Target, a DUF2577 domain-containing protein from Oscillospiraceae: MAEETEKTSIKQLFQGMVGNGAEVLQGIVKSTSPLKIQIVNDEKLIIGQNITIVPWHLTDYSTEVTVHWRTESESGGSGDASFASHSHAIEGRKAITVHNALKVGEKVHVLAFNKGKQYFVLDRVS

Starting minibinder: SEREARRRLRKILRQIIDAFEHMRGLSPRVRRRLEELKRAYREGDLERAFKAALAALEAKANQ

Structure prediction before any mutation:
């Protein structure tokens, strides 16, 4: 296959995009309420909640899933009698909460934009 | 790898789109930039999509 797709790394893509007034930085979450992120390699730069956008998926968010399973949960800890309705198949769309909010100590990539005055959290660094 | 880097960038762009779609009170300027971003994203034009994403973010910050 042609080398053009293999020569482009995410670093190179972002470097080519720096001319658009943006920069990708690493940060460490220092606080979550209020949000504070320490930018790596700049001990004086801690970005705060008011200048940082956190995408929806990095929160405790609600969504729906399609499920096909049988639950074992028992309301009130009851036995089997009143409770056959709690030990039946659950099928279809079900609302859940995904606990994916940022936590203290996590590393993130952030996008600095607007001449370094504002930030968008891109994702956690693996 | 290069392929992995492009996949990660595409994921980041999707996340920016999703973030905007969960916001309320977007100005017409922000919405126009978001539509440009979504179009470029669908076409696989990651550079144009990223430029549109920056424009949308700056418009949001300044509204």
């Amino acid at each position: 296959m042609a080398e053009e797709t293999e020569k482009t790394s995410i670093k190179q893509l972002f470097q080519g995009m720096v001319g658009n007034g943006a920069e990708v930085l690493q940060g460490i979450v220092k606080s979550t309420s209020p949000l504070k992120i320490q930018i790596v390699n700049d001990e004086k730069l801690i970005i705060g909640q008011n200048i940082t956008i956190v995408p929806w998926h990095l929160t405790d968010y609600s969504t729906e899933v399609t499920v096909h399973w049988r639950t074992e949960s028992e309301s009130g800890g009851s036995g089997d009698a009143s409770f056959a309705s709690h030990s039946h198949a659950i099928e279809g769309r079900k609302a859940i909460t995904v606990h994916n909010a940022l936590k203290v100590g996590e590393k993130v990539h952030v996008l600095a934009f607007n001449k370094g005055k504002q930030y968008f959290v891109l994702d956690r660094v693996s | 790898s290069e392929r992995e880097a492009r996949r990660r960038l595409r994921k980041i762009l999707r996340q920016i789109i999703d973030a905007f779609e969960h916001m309320r009170g977007l100005s017409p300027r922000v919405r126009r930039r978001l539509e440009e971003l979504k179009r470029a994203y669908r076409e696989g034009d990651l550079e144009r999509a990223f430029k549109a994403a920056l424009a949308a973010l700056e418009a949001k910050a300044n509204q």

All structures and binding outcomes here are predictions from modelled target–binder complexes, not measurements.

## Variant 1: Gln15→Glu, Leu54→Arg

The binder's Gln15, in helix 1, hydrogen-bonded to target His57 and Asp123, while its Leu54, in helix 3, lay against target Asn20 and Ala22. Placed in the starting design, Gln15→Glu and Leu54→Arg shifted predicted binding very unfavorably. The complex could not be modelled reliably. Glutamate may have repelled Asp123, or arginine may have spoiled a nonpolar contact.

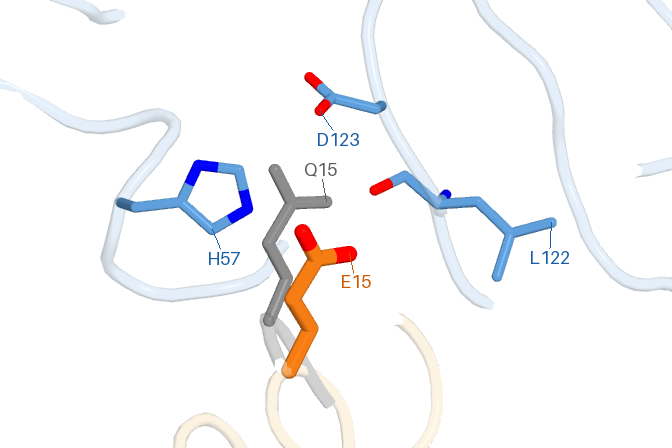
Gln15→Glu beside target His57, Leu122 and Asp123, with the old side chain gray, the new one orange and target residues blue. Here and below, any dashes link polar atoms that lie close in one sampled model; only those that persist from model to model count as bonds in the text.

## Variant 2: Tyr41→Phe

The binder's Tyr41, in helix 2, had no lasting contact with the target. Tyr41→Phe left the predicted interaction essentially alone and was not kept. Phenylalanine also stayed off the target, so the hydroxyl probably mattered little, though a few contacts shifted elsewhere.

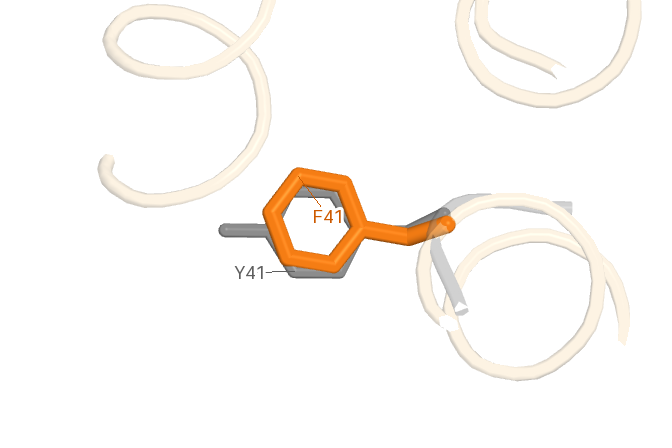
Tyr41→Phe, with no target residue near enough to draw.

## Variant 3: Glu2→Gln, Lys51→Leu

The binder's Glu2, in helix 1, met target Glu6 and Lys7 and hydrogen-bonded to the backbone of Lys7 and Thr8. Its Lys51, in helix 3, grazed target Asn20. With Glu2→Gln and Lys51→Leu, the binder was predicted to bind more weakly than the best design so far. Gln2 lost those contacts while Leu51 still grazed Asn20, which suggested, without proving, that the carboxylate had been useful.

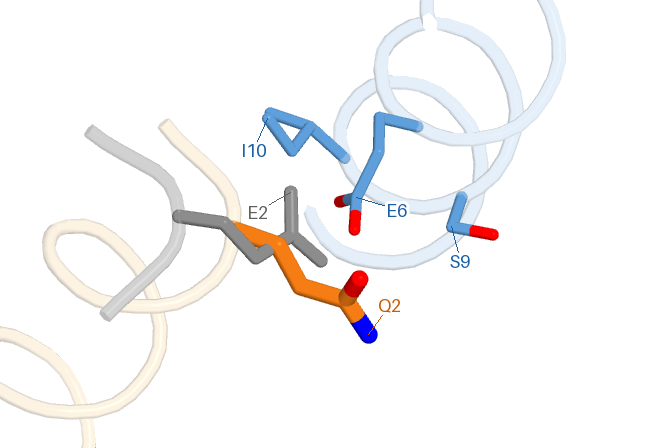
Glu2→Gln near target Glu6, Ser9 and Ile10, with the old binder laid onto the new pose.

## Variant 4: Arg6→Lys, Ala61→Gly

The binder's Arg6, in helix 1, held no steady contact, and its Ala61, ending helix 3, sat against target Phe113 and Gln118. Arg6→Lys with Ala61→Gly made the binder inferior in predicted binding. Lys6 brushed target Leu13, Gly61 kept only a faint contact with Gln118, and binder Glu2 no longer rested on target Lys7. Losing the methyl group beside Phe113 was a plausible cause, though it was not isolated.

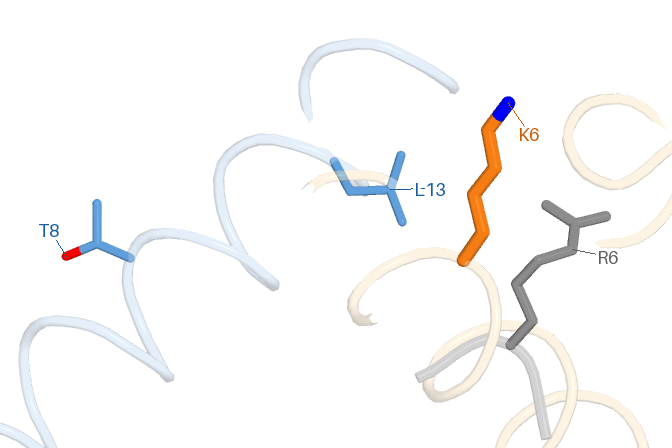
Arg6→Lys near target Thr8 and Leu13.

## Variant 5: Leu57→Ile

The binder's Leu57, in helix 3, nestled against the rings of target Phe113 and Phe120. What Leu57→Ile produced was much weaker predicted binding. No dependable pose emerged. Isoleucine is equally large and hydrophobic but branches nearer the backbone, so this aromatic patch appeared to select for shape.

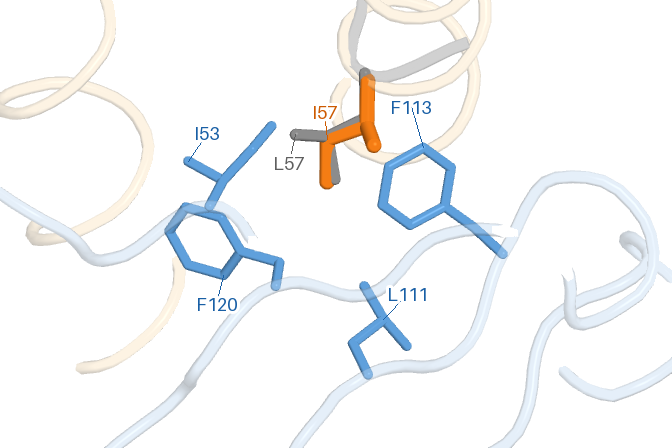
Leu57→Ile among target Ile53, Leu111, Phe113 and Phe120, with the variant laid onto the earlier design's pose.

## Variant 6: Glu2→Arg, His22→Gly

The binder's Glu2 held the target's Glu6–Thr8 stretch, and its His22, in the loop after helix 1, leaned on target Trp56. Together, Glu2→Arg and His22→Gly shifted predicted binding unfavorably. Neither new residue held the target, and binder Glu4 came close to the like-charged target Glu6. Either lost contact could have been responsible, despite added packing by binder Ile12 and Gln15.

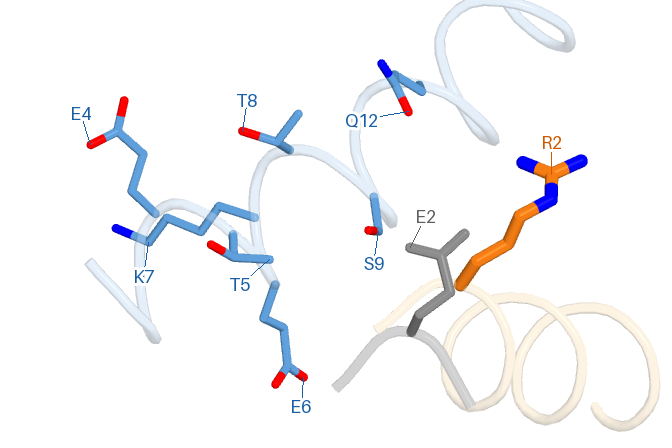
Glu2→Arg beside target residues Glu4 through Ser9 and Gln12.

## Variant 7: Leu9→Ile, Leu57→Ala

The binder's Leu9, in helix 1, touched target Leu13 and Phe14, and its Leu57 touched target Phe113 and Phe120. Leu9→Ile with Leu57→Ala greatly weakened the predicted interaction. The binder's placement became uncertain. Alanine was probably too short to cover the two rings, although Ile9 may have contributed.

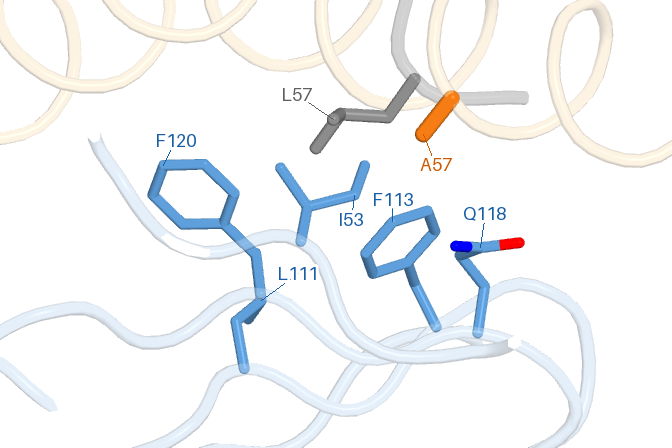
Leu57→Ala facing target Ile53, Leu111, Phe113, Gln118 and Phe120.

## Variant 8: Leu9→His

Next, only the binder's Leu9, which lay against Leu13 and Phe14 on a target helix, was changed. With Leu9→His, the binder was expected to bind more weakly than the best design so far. The model gave no trustworthy arrangement. A polar imidazole presumably suited these greasy side chains poorly.

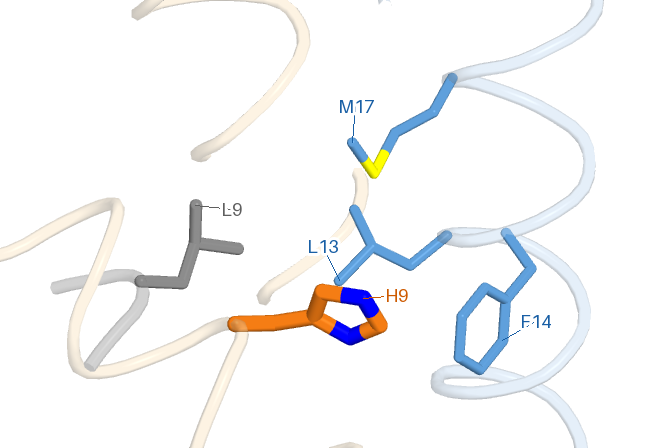
Leu9→His near target Leu13, Phe14 and Met17.

## Variant 9: Leu57→Trp

The binder's Leu57 spanned target Phe113 and Phe120. In predicted binding, Leu57→Trp made the binder far inferior to the best design so far. Its position on the target was unresolved. Tryptophan might have stacked with the rings but was probably too bulky, another sign that hydrophobicity alone was insufficient here.

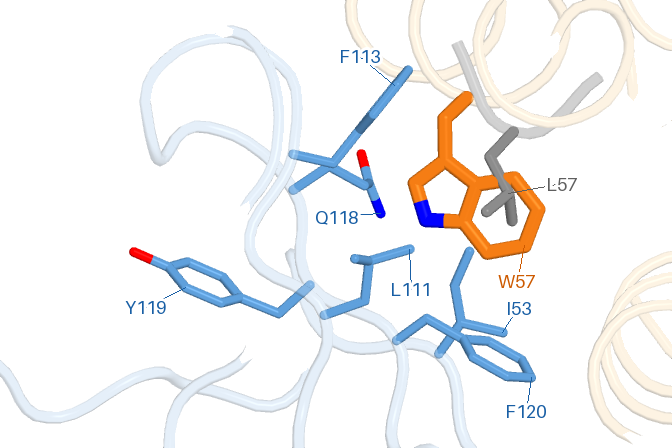
Leu57→Trp among target residues including Ile53, Leu111, Phe113 and Phe120.

## Variant 10: Gln15→Leu

The binder's Gln15 lay against target His57 and hydrogen-bonded to it and to Asp123. Gln15→Leu produced tighter predicted binding, and this variant became the best design so far. Leu15 gave up the hydrogen bonds and settled against target Leu122, while binder Glu2 stopped resting on target Lys7. Covering a nonpolar strand residue was apparently worth more than hydrogen bonds that water could also supply.

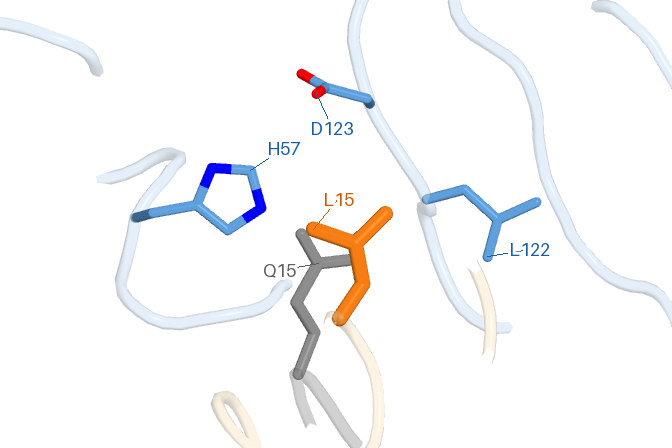
Gln15→Leu beside target His57, Leu122 and Asp123.

## Variant 11: His22→Gly

The binder's His22 rested on target Trp56. Placed in the best design so far, now carrying Leu15, His22→Gly shifted predicted binding sharply for the worse. Glycine only skimmed Trp56, and binder Glu58 lost its contact with target Asn114. The histidine ring had probably secured this edge of the interface, and glycine may also have loosened the loop.

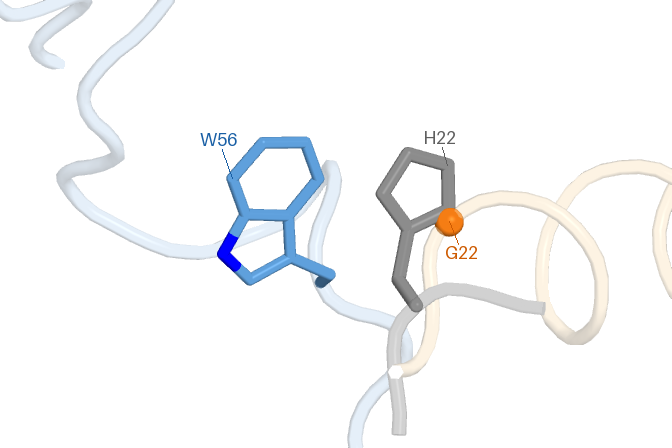
His22→Gly next to target Trp56.

## Variant 12: Asp18→Arg

The binder's Asp18, in helix 1, made no persistent contact with the target. Asp18→Arg weakened the predicted interaction. Arginine found no steady partner either, so the contacts did not explain the decline.

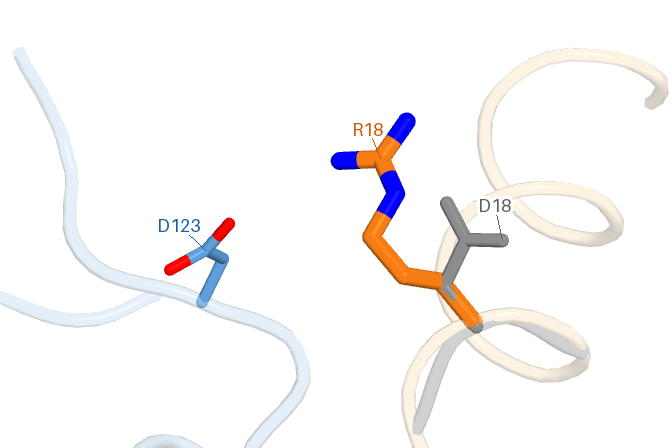
Asp18→Arg near target Asp123, with the old binder laid onto the new pose.

## Variant 13: Leu9→Arg, Leu57→Phe

In the best design so far, binder Leu9 touched target Leu13, and binder Leu57 still met target Phe113 and Phe120. With Leu9→Arg and Leu57→Phe, the binder was predicted to bind far more weakly. No credible complex was obtained. A charge against a hydrophobic patch, or a rigid ring where leucine had fitted, could each have been to blame.

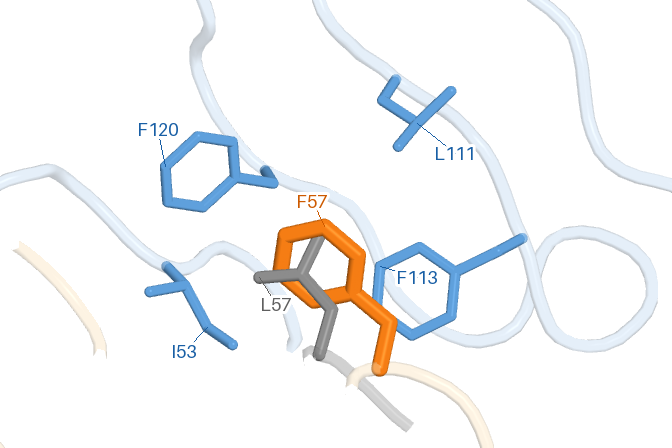
Leu57→Phe among target Ile53, Leu111, Phe113 and Phe120.

## Variant 14: Leu46→Tyr, Leu57→Tyr

Both positions lay in the binder's helix 3, where Leu46 just reached target Leu13 and Leu57 contacted target Phe113 and Phe120. Leu46→Tyr with Leu57→Tyr made the binder much inferior in predicted binding. The pose was again uncertain. The result fitted the apparent need for leucine's shape at 57, though Tyr46 could also have disturbed the binder's own packing.

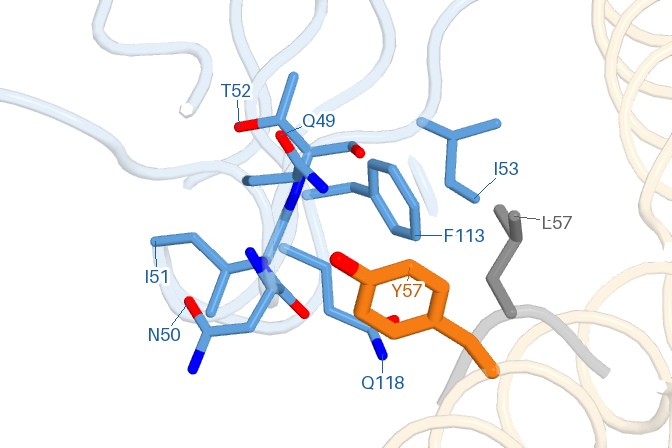
Leu57→Tyr near target residues Gln49 through Ile53, Phe113 and Gln118.

## Variant 15: Ile16→Leu

The binder's Ile16, in helix 1, pressed against target Phe120. What Ile16→Leu produced was far weaker predicted binding. Leucine reached both Phe120 and Leu122 on the target, but the binder shifted. Its Glu47 gained target Met17, while its Ala5 and Glu58 lost target Phe14 and Asn114, respectively. The different branching seemed to unseat the binder, outweighing the added contacts.

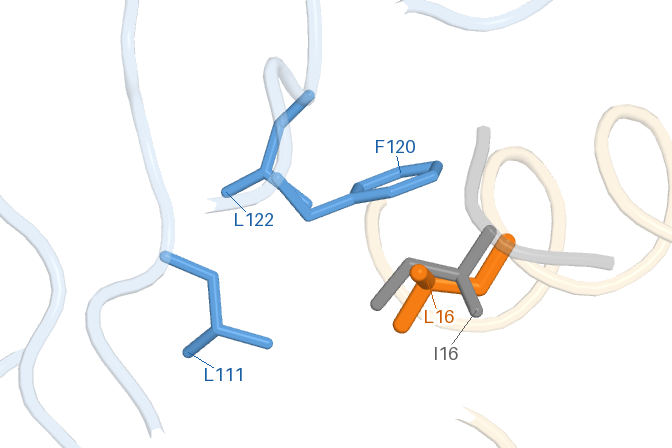
Ile16→Leu facing target Leu111, Phe120 and Leu122.

## Variant 16: Asp18→Arg, Ala19→Gly

In the binder's helix 1, Asp18 had no steady partner, and Ala19 sat against target Pro55 and Phe120. Asp18→Arg and Ala19→Gly shifted predicted binding favorably, and both joined Leu15 in the best design so far.

Gly19 formed a backbone-to-backbone hydrogen bond with target Trp56, and Arg18 lay against target His57. Binder Leu15 also gained target Asp123, and binder Lys60 gained target Ile53. Removing the methyl group probably let the helix approach the target loop, bringing arginine within reach. Arg18 alone had been unfavorable, so the gain seemed to require Gly19, but glycine was never tried by itself.

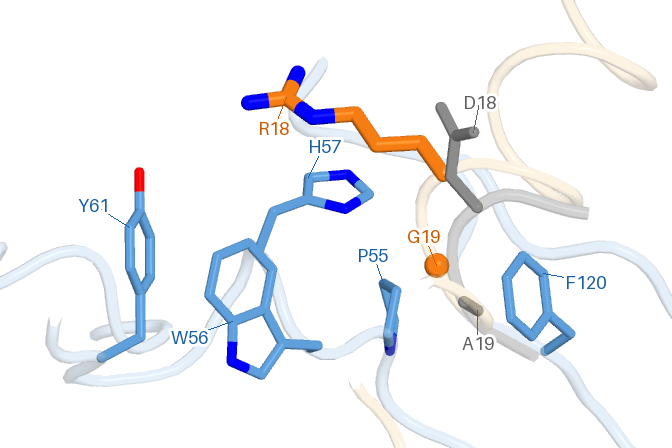
Ala19→Gly and Asp18→Arg beside target Pro55, Trp56, His57, Tyr61 and Phe120.

## Variant 17: Arg8→Glu

The binder's Arg8, in helix 1, had no regular target contact. Arg8→Glu left the predicted interaction about as it was and was not carried forward. The pose moved, with Glu8 meeting target Ile10 and binder Lys51 meeting target Val18. These contacts brought no clear benefit, and charge at position 8 appeared to matter little.

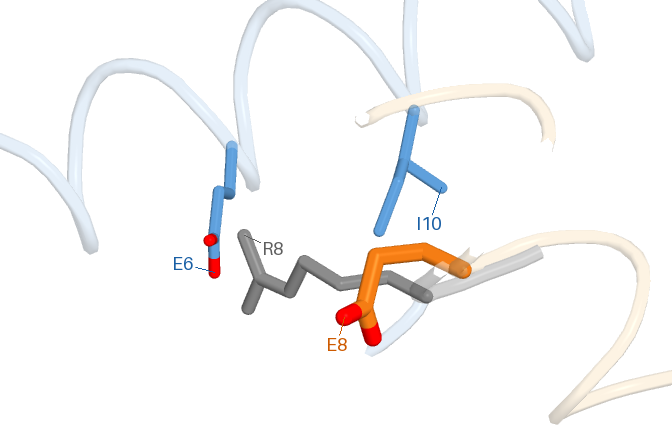
Arg8→Glu near target Glu6 and Ile10.

## Variant 18: Tyr41→Ala, Ala53→Gly

Neither the binder's Tyr41, in helix 2, nor its Ala53, in helix 3, engaged the target. With Tyr41→Ala and Ala53→Gly, the binder was predicted to bind about as strongly as the best design so far, which was retained. Both new residues stayed out of the interface, probably explaining the tolerance, though this did not establish that folding stability was unharmed.

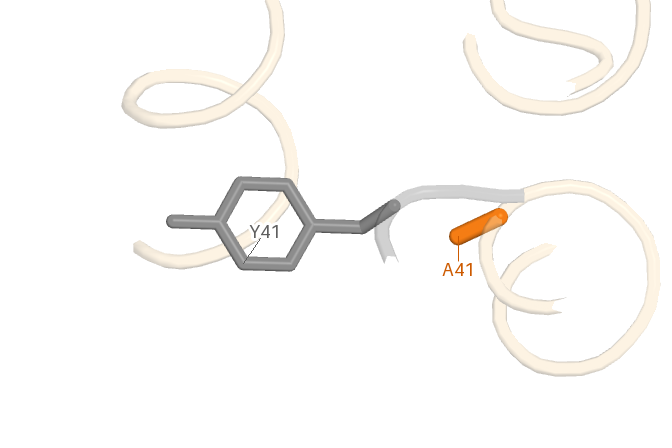
Tyr41→Ala, with no target residue within drawing range.

## Variant 19: Ile12→Met, Phe50→Val

The binder's Ile12, in helix 1, touched target Leu122, and its Phe50, in helix 3, touched target Ala22. In predicted binding, Ile12→Met with Phe50→Val left the binder on par with the best design so far, and the edits were not kept. Met12 reached target Met17, Leu111 and Leu122, while Val50 traded Ala22 for Met17. The longer methionine may have offset the lost ring, or both edits may have been neutral.

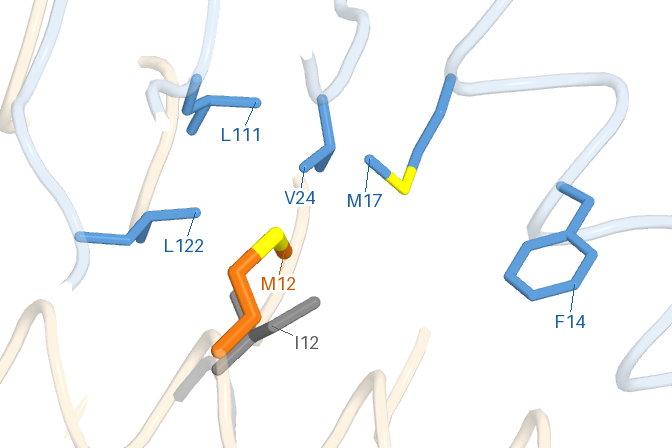
Ile12→Met among target Phe14, Met17, Val24, Leu111 and Leu122.

## The resulting design

The overall best was variant 16, carrying Gln15→Leu, Asp18→Arg and Ala19→Gly. It was predicted to bind far better than the starting design, with a confidently modelled interface.

Final sequence: SEREARRRLRKILRLIIRGFEHMRGLSPRVRRRLEELKRAYREGDLERAFKAALAALEAKANQ

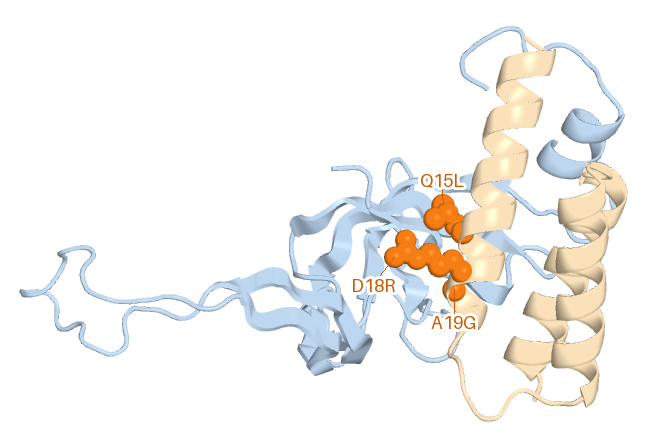
The whole final complex, with the target pale blue, the binder pale orange and side chains that differ from the start as orange spheres.

## What this target wants

The predictions favored closely fitted aliphatic side chains from binder helices 1 and 3. Binder Leu57 against target Phe113 and Phe120, and binder Ile16 against Phe120, were especially sensitive: even swapping leucine and isoleucine was very costly. Binder Leu9 suited target Phe14, while binder Ile12 and Leu15 covered target Leu122. Binder positions 12 and 50 accepted a different hydrophobic pair.

At the target's Trp56–His57 loop, the predictions favored binder Gly19 for a backbone hydrogen bond, Arg18 alongside that glycine, and the ring of His22. With less certainty, they favored keeping binder Ala61 against target Phe113, and binder Glu2, although its contacts were absent from the final interface. Binder positions 8, 41 and 53 tolerated the edits tried.

The predictions argued against replacing Leu57 or Ile16, putting polar side chains at 9, removing the His22 side chain, adding Arg18 while keeping Ala19, and introducing charges at 15 and 54 together.